# Changing a minibinder against a winged helix-turn-helix domain-containing protein

The target is a winged helix-turn-helix domain-containing protein.

Target sequence: MHALARRDDPITSHQAAEEVEASGRAASQRQICLLEVWKNPGQTAAEIAAATGLERHVPSRRLPELRKARLVKSGPVRRCTVTGNPSMTWLPMRSEEVSA

Starting binder sequence: DEEEEEEEEFAFKVIREMFRVMEEGADSPEELERRYKEVVERFRRRVKEKKKHISEEMEKLVLNNLKQIYDFFLDRLKKRAAQ

This is the structural model for those sequences.
């Protein structure tokens, strides 16, 4: 048995329901980000948020998770059209690249 | 073969394959539709036969995403034919 509650504060039924909802929300957000990366490769996280309607910081949390899962990869740094700052771009990871 | 797969990882593999077959190009809308239907049928068969356990919510999300991908590539094909 793993102590998942050790990451955060005391547990209530409100907190338990919130954690279940947050987990489902994150999975949906990952699928939205993955789809957008494939549709329009080479966007920054902020550009993806603007394109999908996700909250501004959501893709910056989801895209690294997708990279760990080898579903997307880092692309060249470029000036972001939303923030004006240099930012990493995101590219699809094709099936051939993931396995032989 | 493969060890146990998480529901979401299975979903992502289906989505990735959909993009691959859509991006390979098709000469006609009929071929594109045939490829789309094959991906959907294989996904539904695997879920129905319980080879992969997947929540009803995730199943609906995947099917919706496959539809959106298909519509995106169908529109691109039609625009190219119009040039």

All structures and binding effects described here are computed, and none has been measured.

## The binder's first helix and its surroundings

Does changing the binder's arginine 16 to tyrosine hurt or help binding? It is predicted to help, and this design becomes the current lead. Arg16, in helix 1, lies against the target's Leu71 and hydrogen-bonds to the backbone of Arg70. Tyrosine keeps the Leu71 contact, adds the target's Trp38 and Met93, and bonds to the Met93 backbone instead. Its ring probably suits these greasy neighbours while its hydroxyl preserves a polar anchor.

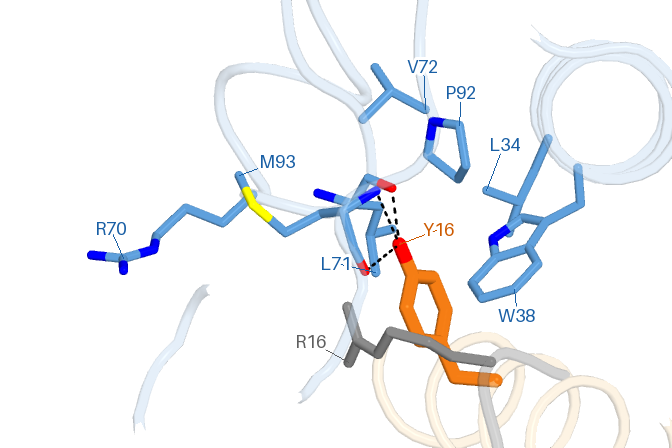
Arginine 16 to tyrosine, with the old side chain gray, the new one orange, and target residues including Trp38, Leu71 and Met93 blue. The close-ups each come from a single predicted structure, whose polar contacts are dashed; the description keeps to bonds found in a majority of the models.

Do tyrosine 16 to arginine, serine 28 to aspartate and methionine 58 to leucine together hurt binding? Yes, the prediction is weaker binding, so the current lead stays. Arg16 bonds to the backbone of the target's Ala69 and Arg70, but gives up Trp38 and Met93 and sits near Arg70's like charge. Binder position 28, in a loop, makes no lasting contact, and position 58, in helix 3, only grazes the target either way. Losing the ring is a plausible cause, though this round does not isolate it.

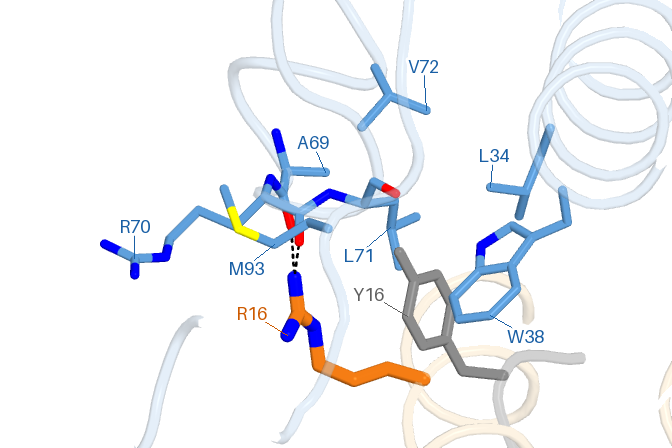
Tyrosine 16 to arginine, with the target's Trp38, Ala69, Arg70, Leu71 and Met93.

Would you expect glutamate 8 to aspartate, arginine 20 to tyrosine and glutamate 23 to leucine to loosen the binder's hold? Yes, the modelled hold loosens greatly, and no reliable bound arrangement emerges. In the current lead, Glu8 forms a salt bridge with the target's Arg30, Glu23 forms one with Arg94, and Arg20 just brushes Ser95. Aspartate has a shorter reach and leucine has no charge, so both bridges may suffer, but the blame cannot be divided.

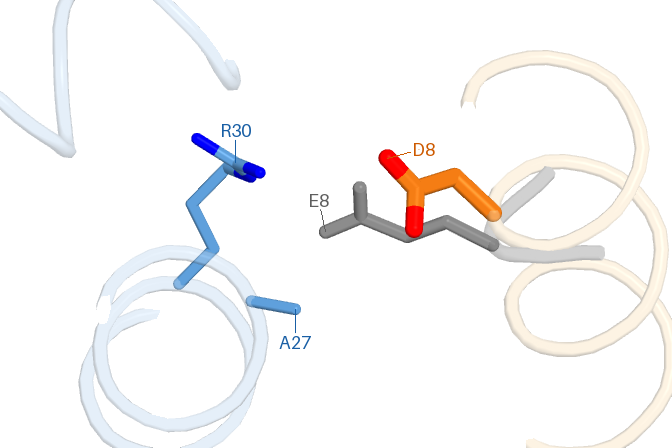
Glutamate 8 to aspartate, with the variant laid onto the earlier design's pose beside the target's Ala27 and Arg30.

## Across the binder's helices

Are tyrosine 16 to arginine, arginine 20 to alanine and asparagine 65 to phenylalanine likely to be harmful? No, they are predicted to be highly beneficial, and all three carry into the new current lead. In helix 3, Asn65 hydrogen-bonds to the target's Gln31 and touches Leu35, whereas Phe65 rests against Gln31, Leu34 and Leu35, a largely nonpolar patch that should suit a ring.

The binder also shifts. Arg16 trades the target's Trp38 and Met93 for Val98 and a bond to the Ala69 backbone, while still touching Leu71. Ala20 only skims the target's Ser95, as arginine does. Phe65 is an appealing explanation, but the gain belongs to the combination.

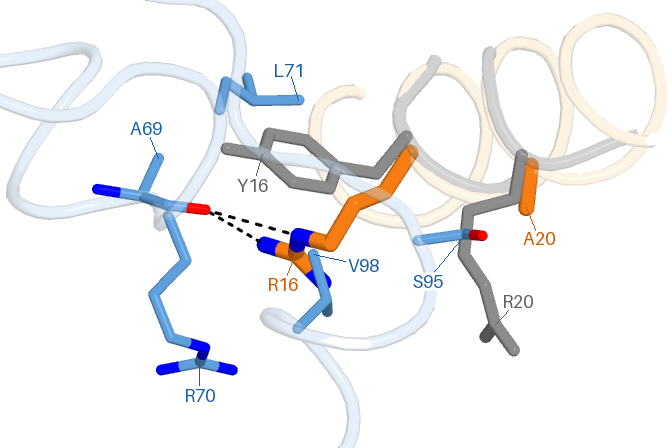
Tyrosine 16 to arginine and arginine 20 to alanine, with the old binder laid onto the new pose near the target's Ala69, Arg70, Leu71, Ser95 and Val98.

Does serine 28 to aspartate, on its own, hurt or help? Neither, by the prediction, and it is not kept. This binder loop position has no steady contact with either side chain, so the added charge has no evident partner.

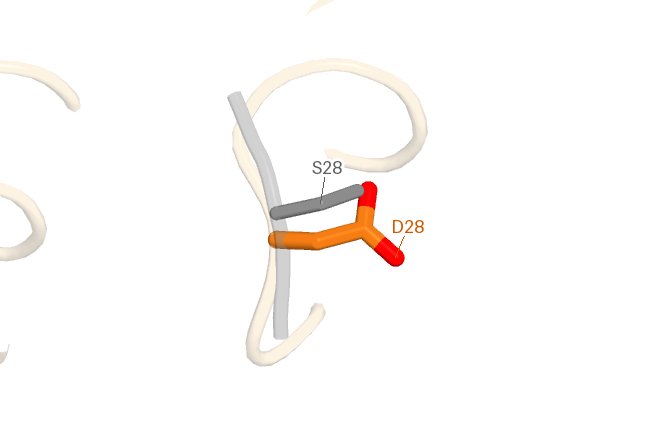
Serine 28 to aspartate, with no target residue close enough to draw.

Do glutamate 4 to serine, arginine 16 to methionine and phenylalanine 65 to asparagine hurt binding? Yes, predicted binding falls sharply, leaving no dependable pose. The binder's Glu4 has no regular partner to lose. Methionine, however, cannot reproduce Arg16's bond to the target's Ala69 backbone, and asparagine offers much less nonpolar surface to Leu34 and Leu35. Either loss could matter.

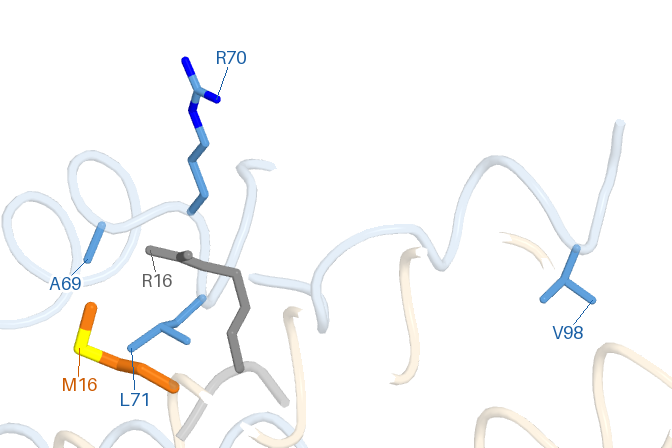
Arginine 16 to methionine, with the target's Ala69, Arg70, Leu71 and Val98.

Would you expect glutamate 57 to leucine to loosen the hold? No, the computed hold is about the same, and the current lead stands. Glu57, in helix 3, grazes the target's Val20, and leucine grazes Gly24 instead. A greasier side chain probably gains little when so little of it meets the target.

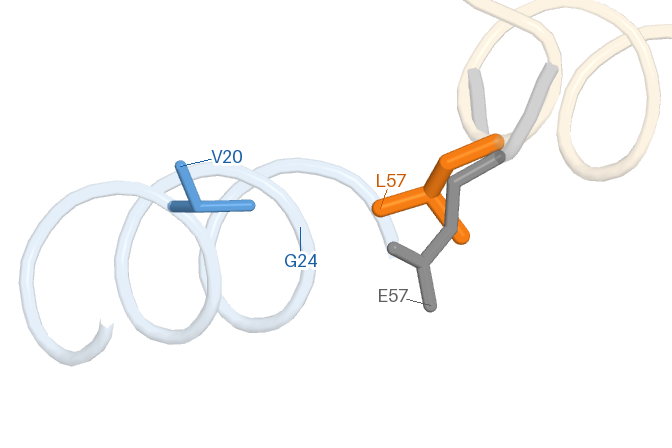
Glutamate 57 to leucine, near the target's Val20 and Gly24.

Are glutamate 7 to arginine, glutamate 30 to aspartate and glutamate 31 to alanine likely to be harmful? No, they are predicted to be neutral, and none is kept. These binder positions in helices 1 and 2 make no steady contact before or after, which may explain why even a reversed charge goes unnoticed.

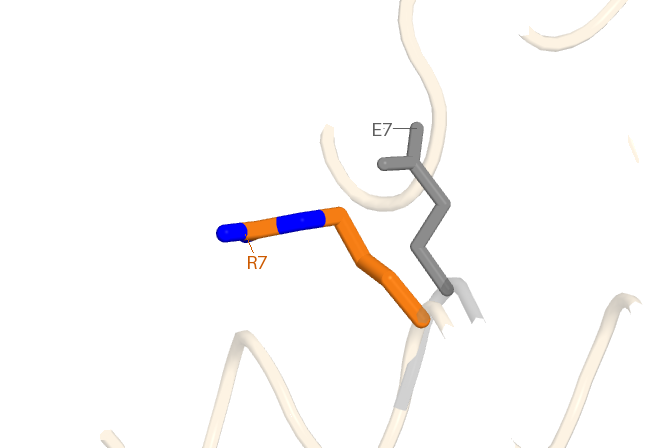
Glutamate 7 to arginine, with no target residue near enough to show.

Does arginine 16 to methionine, alone, hurt or help? It is predicted to hurt badly, so Arg16 stays. Methionine still touches the target's Leu71 but loses Val98 and the bond to the Ala69 backbone. The binder's Glu23 also loses its bond to the target's Ser95 backbone. Removing the like charge beside the target's Arg70 does not compensate. Both arginine and tyrosine can donate a hydrogen bond to the target's backbone, which suggests that position 16 needs more than nonpolar contact.

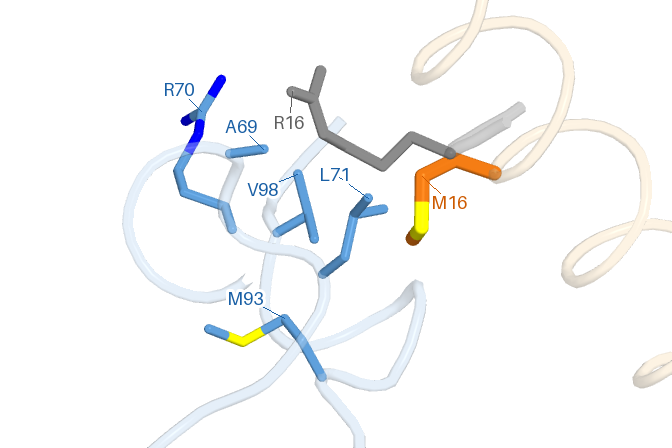
Arginine 16 to methionine, among the target's Ala69, Arg70, Leu71, Met93 and Val98.

## Along helix 3

Do leucine 61 to phenylalanine, phenylalanine 72 to glutamine and arginine 76 to lysine hurt binding? Yes, modelled binding is far weaker, with no trustworthy placement of the binder. In the current lead, Leu61 takes part in a backbone hydrogen bond with the target's Gln31, Phe72 lies across Leu35, Trp38 and Lys39, and Arg76 sits near the like-charged Arg94. Polar glutamine may cover Phe72's patch poorly, or a ring at 61 may crowd the interface; this round cannot tell.

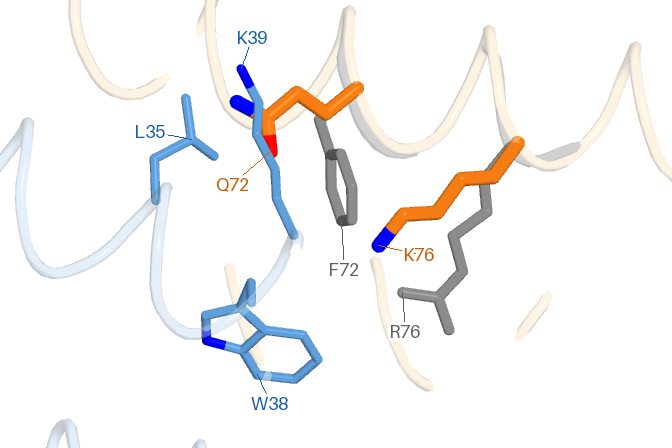
Phenylalanine 72 to glutamine and arginine 76 to lysine, with the variant laid onto the earlier design's pose by the target's Leu35, Trp38 and Lys39.

Would you expect arginine 16 to methionine, phenylalanine 72 to methionine and phenylalanine 73 to isoleucine to loosen the hold? Yes, the predicted hold is much looser, and no convincing pose is found. The changes remove the binder's Phe72 and Phe73 rings from the target's Trp38. Since Met16 alone already brings a large predicted loss, the cost of removing those rings remains unclear.

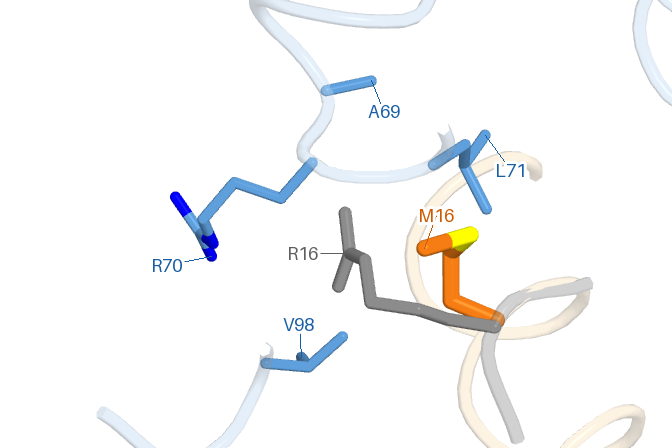
Arginine 16 to methionine, with the variant laid onto the earlier design's pose near the target's Ala69, Arg70, Leu71 and Val98.

Is glutamate 59 to threonine likely to be harmful? No, it is computed to be neutral, and the current lead remains. Neither side chain at this helix 3 position keeps contact with the target, so the charge appears dispensable.

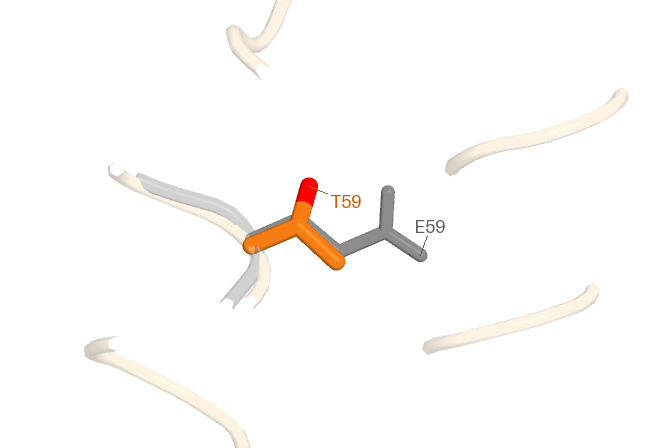
Glutamate 59 to threonine, with no target residue within drawing range.

Does lysine 79 to arginine hurt or help? Neither is predicted, and lysine stays. The change preserves a positive charge near the end of helix 3, where neither residue steadily engages the target.

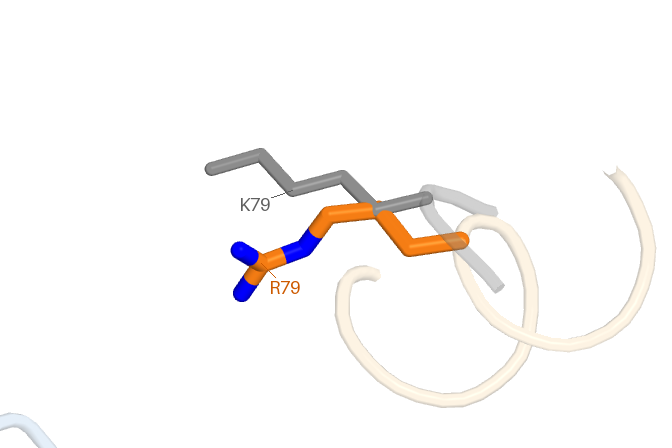
Lysine 79 to arginine, with no target residue close enough to appear.

Does phenylalanine 65 to leucine hurt binding? Yes, it greatly weakens predicted binding, so Phe65 stays. Leucine still meets the target's Gln31 and Leu35 but no longer reaches Leu34, and the binder's Phe72 also loses touch with Leu35. Being hydrophobic seems insufficient here: the larger, flat ring probably fills a space that leucine and asparagine cannot.

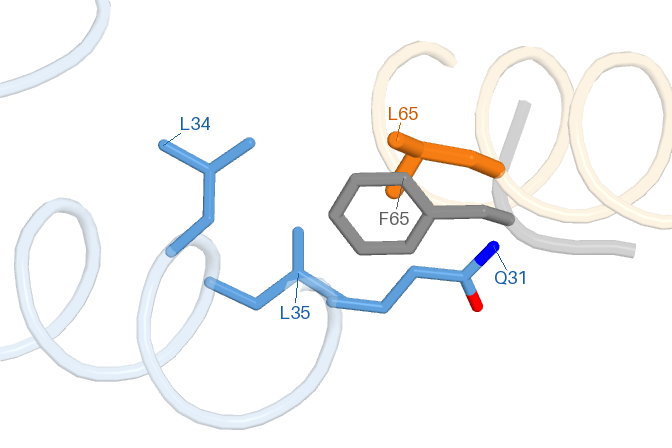
Phenylalanine 65 to leucine, against the target's Gln31, Leu34 and Leu35.

Would you expect phenylalanine 72 to tryptophan to loosen the hold? No, the modelled hold is essentially unchanged, and phenylalanine is retained. Tryptophan gives up the target's Leu35 but keeps Trp38 and Lys39. Either aromatic side chain seems able to cover this site, with no advantage from the extra bulk.

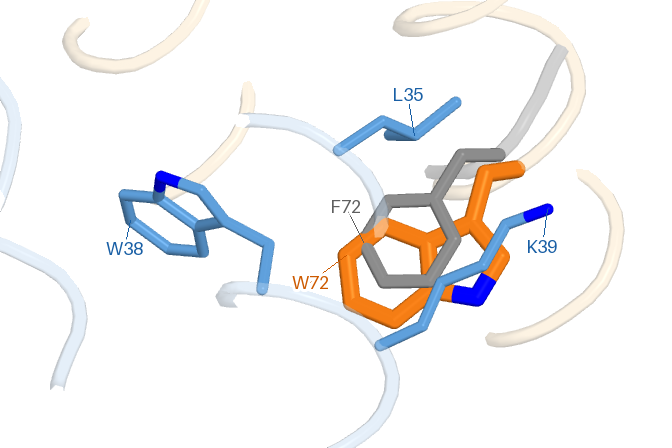
Phenylalanine 72 to tryptophan, beside the target's Leu35, Trp38 and Lys39.

Is arginine 76 to valine likely to be harmful? No, the predicted effect is neutral, and the change is not kept. Valine removes the binder's positive charge near the target's Arg94 and makes no lasting contact of its own. That apparent repulsion probably costs little.

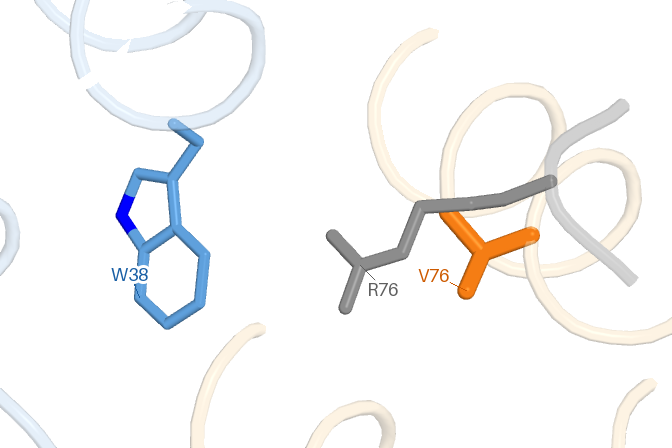
Arginine 76 to valine, with the target's Trp38.

## What the target wants from a binder

The best design comes from the fourth round and is predicted to bind far better than the start, with a confidently modelled interface. Because position 16 returns to arginine, it differs from the start only by arginine 20 to alanine and asparagine 65 to phenylalanine.

Final binder sequence: DEEEEEEEEFAFKVIREMFAVMEEGADSPEELERRYKEVVERFRRRVKEKKKHISEEMEKLVLNFLKQIYDFFLDRLKKRAAQ

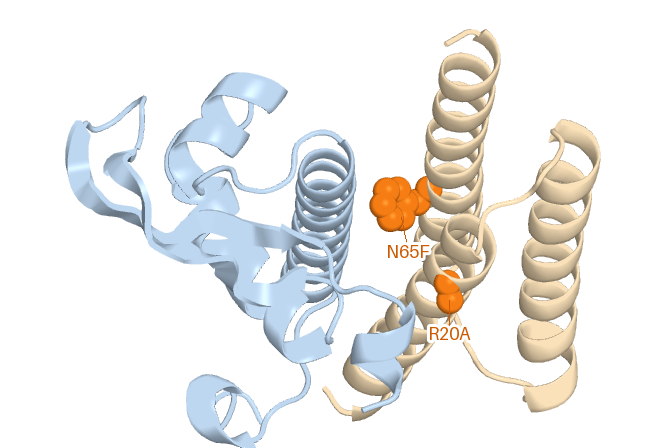
The whole final complex, with the target pale blue, the binder pale orange, and side chains that differ from the start as orange spheres.

The predictions favor aromatic cover along the target's helix from Gln31 to Lys39. The clearest requirement is phenylalanine at binder position 65, reaching the target's Leu34 as well as Gln31 and Leu35. Position 72 accepts phenylalanine or tryptophan against the target's Trp38 and Lys39. The binder's Phe19 and Phe73 also meet Trp38, and Phe12 meets the target's Leu71, though none is tested alone.

At binder position 16, they favor a side chain that both lies against the target's Leu71 and hydrogen-bonds to nearby backbone. Tyrosine does better in the starting design, and arginine serves in the final one. They also appear to favor keeping the binder's Glu8 and Glu23 opposite the target's Arg30 and Arg94, although these are only changed as part of a group.

The changes to avoid are methionine at binder position 16 and a smaller side chain at 65, with caution over removing the ring at 72. Changes at binder positions 7, 28, 30, 31, 57, 59, 76 and 79 make little predicted difference.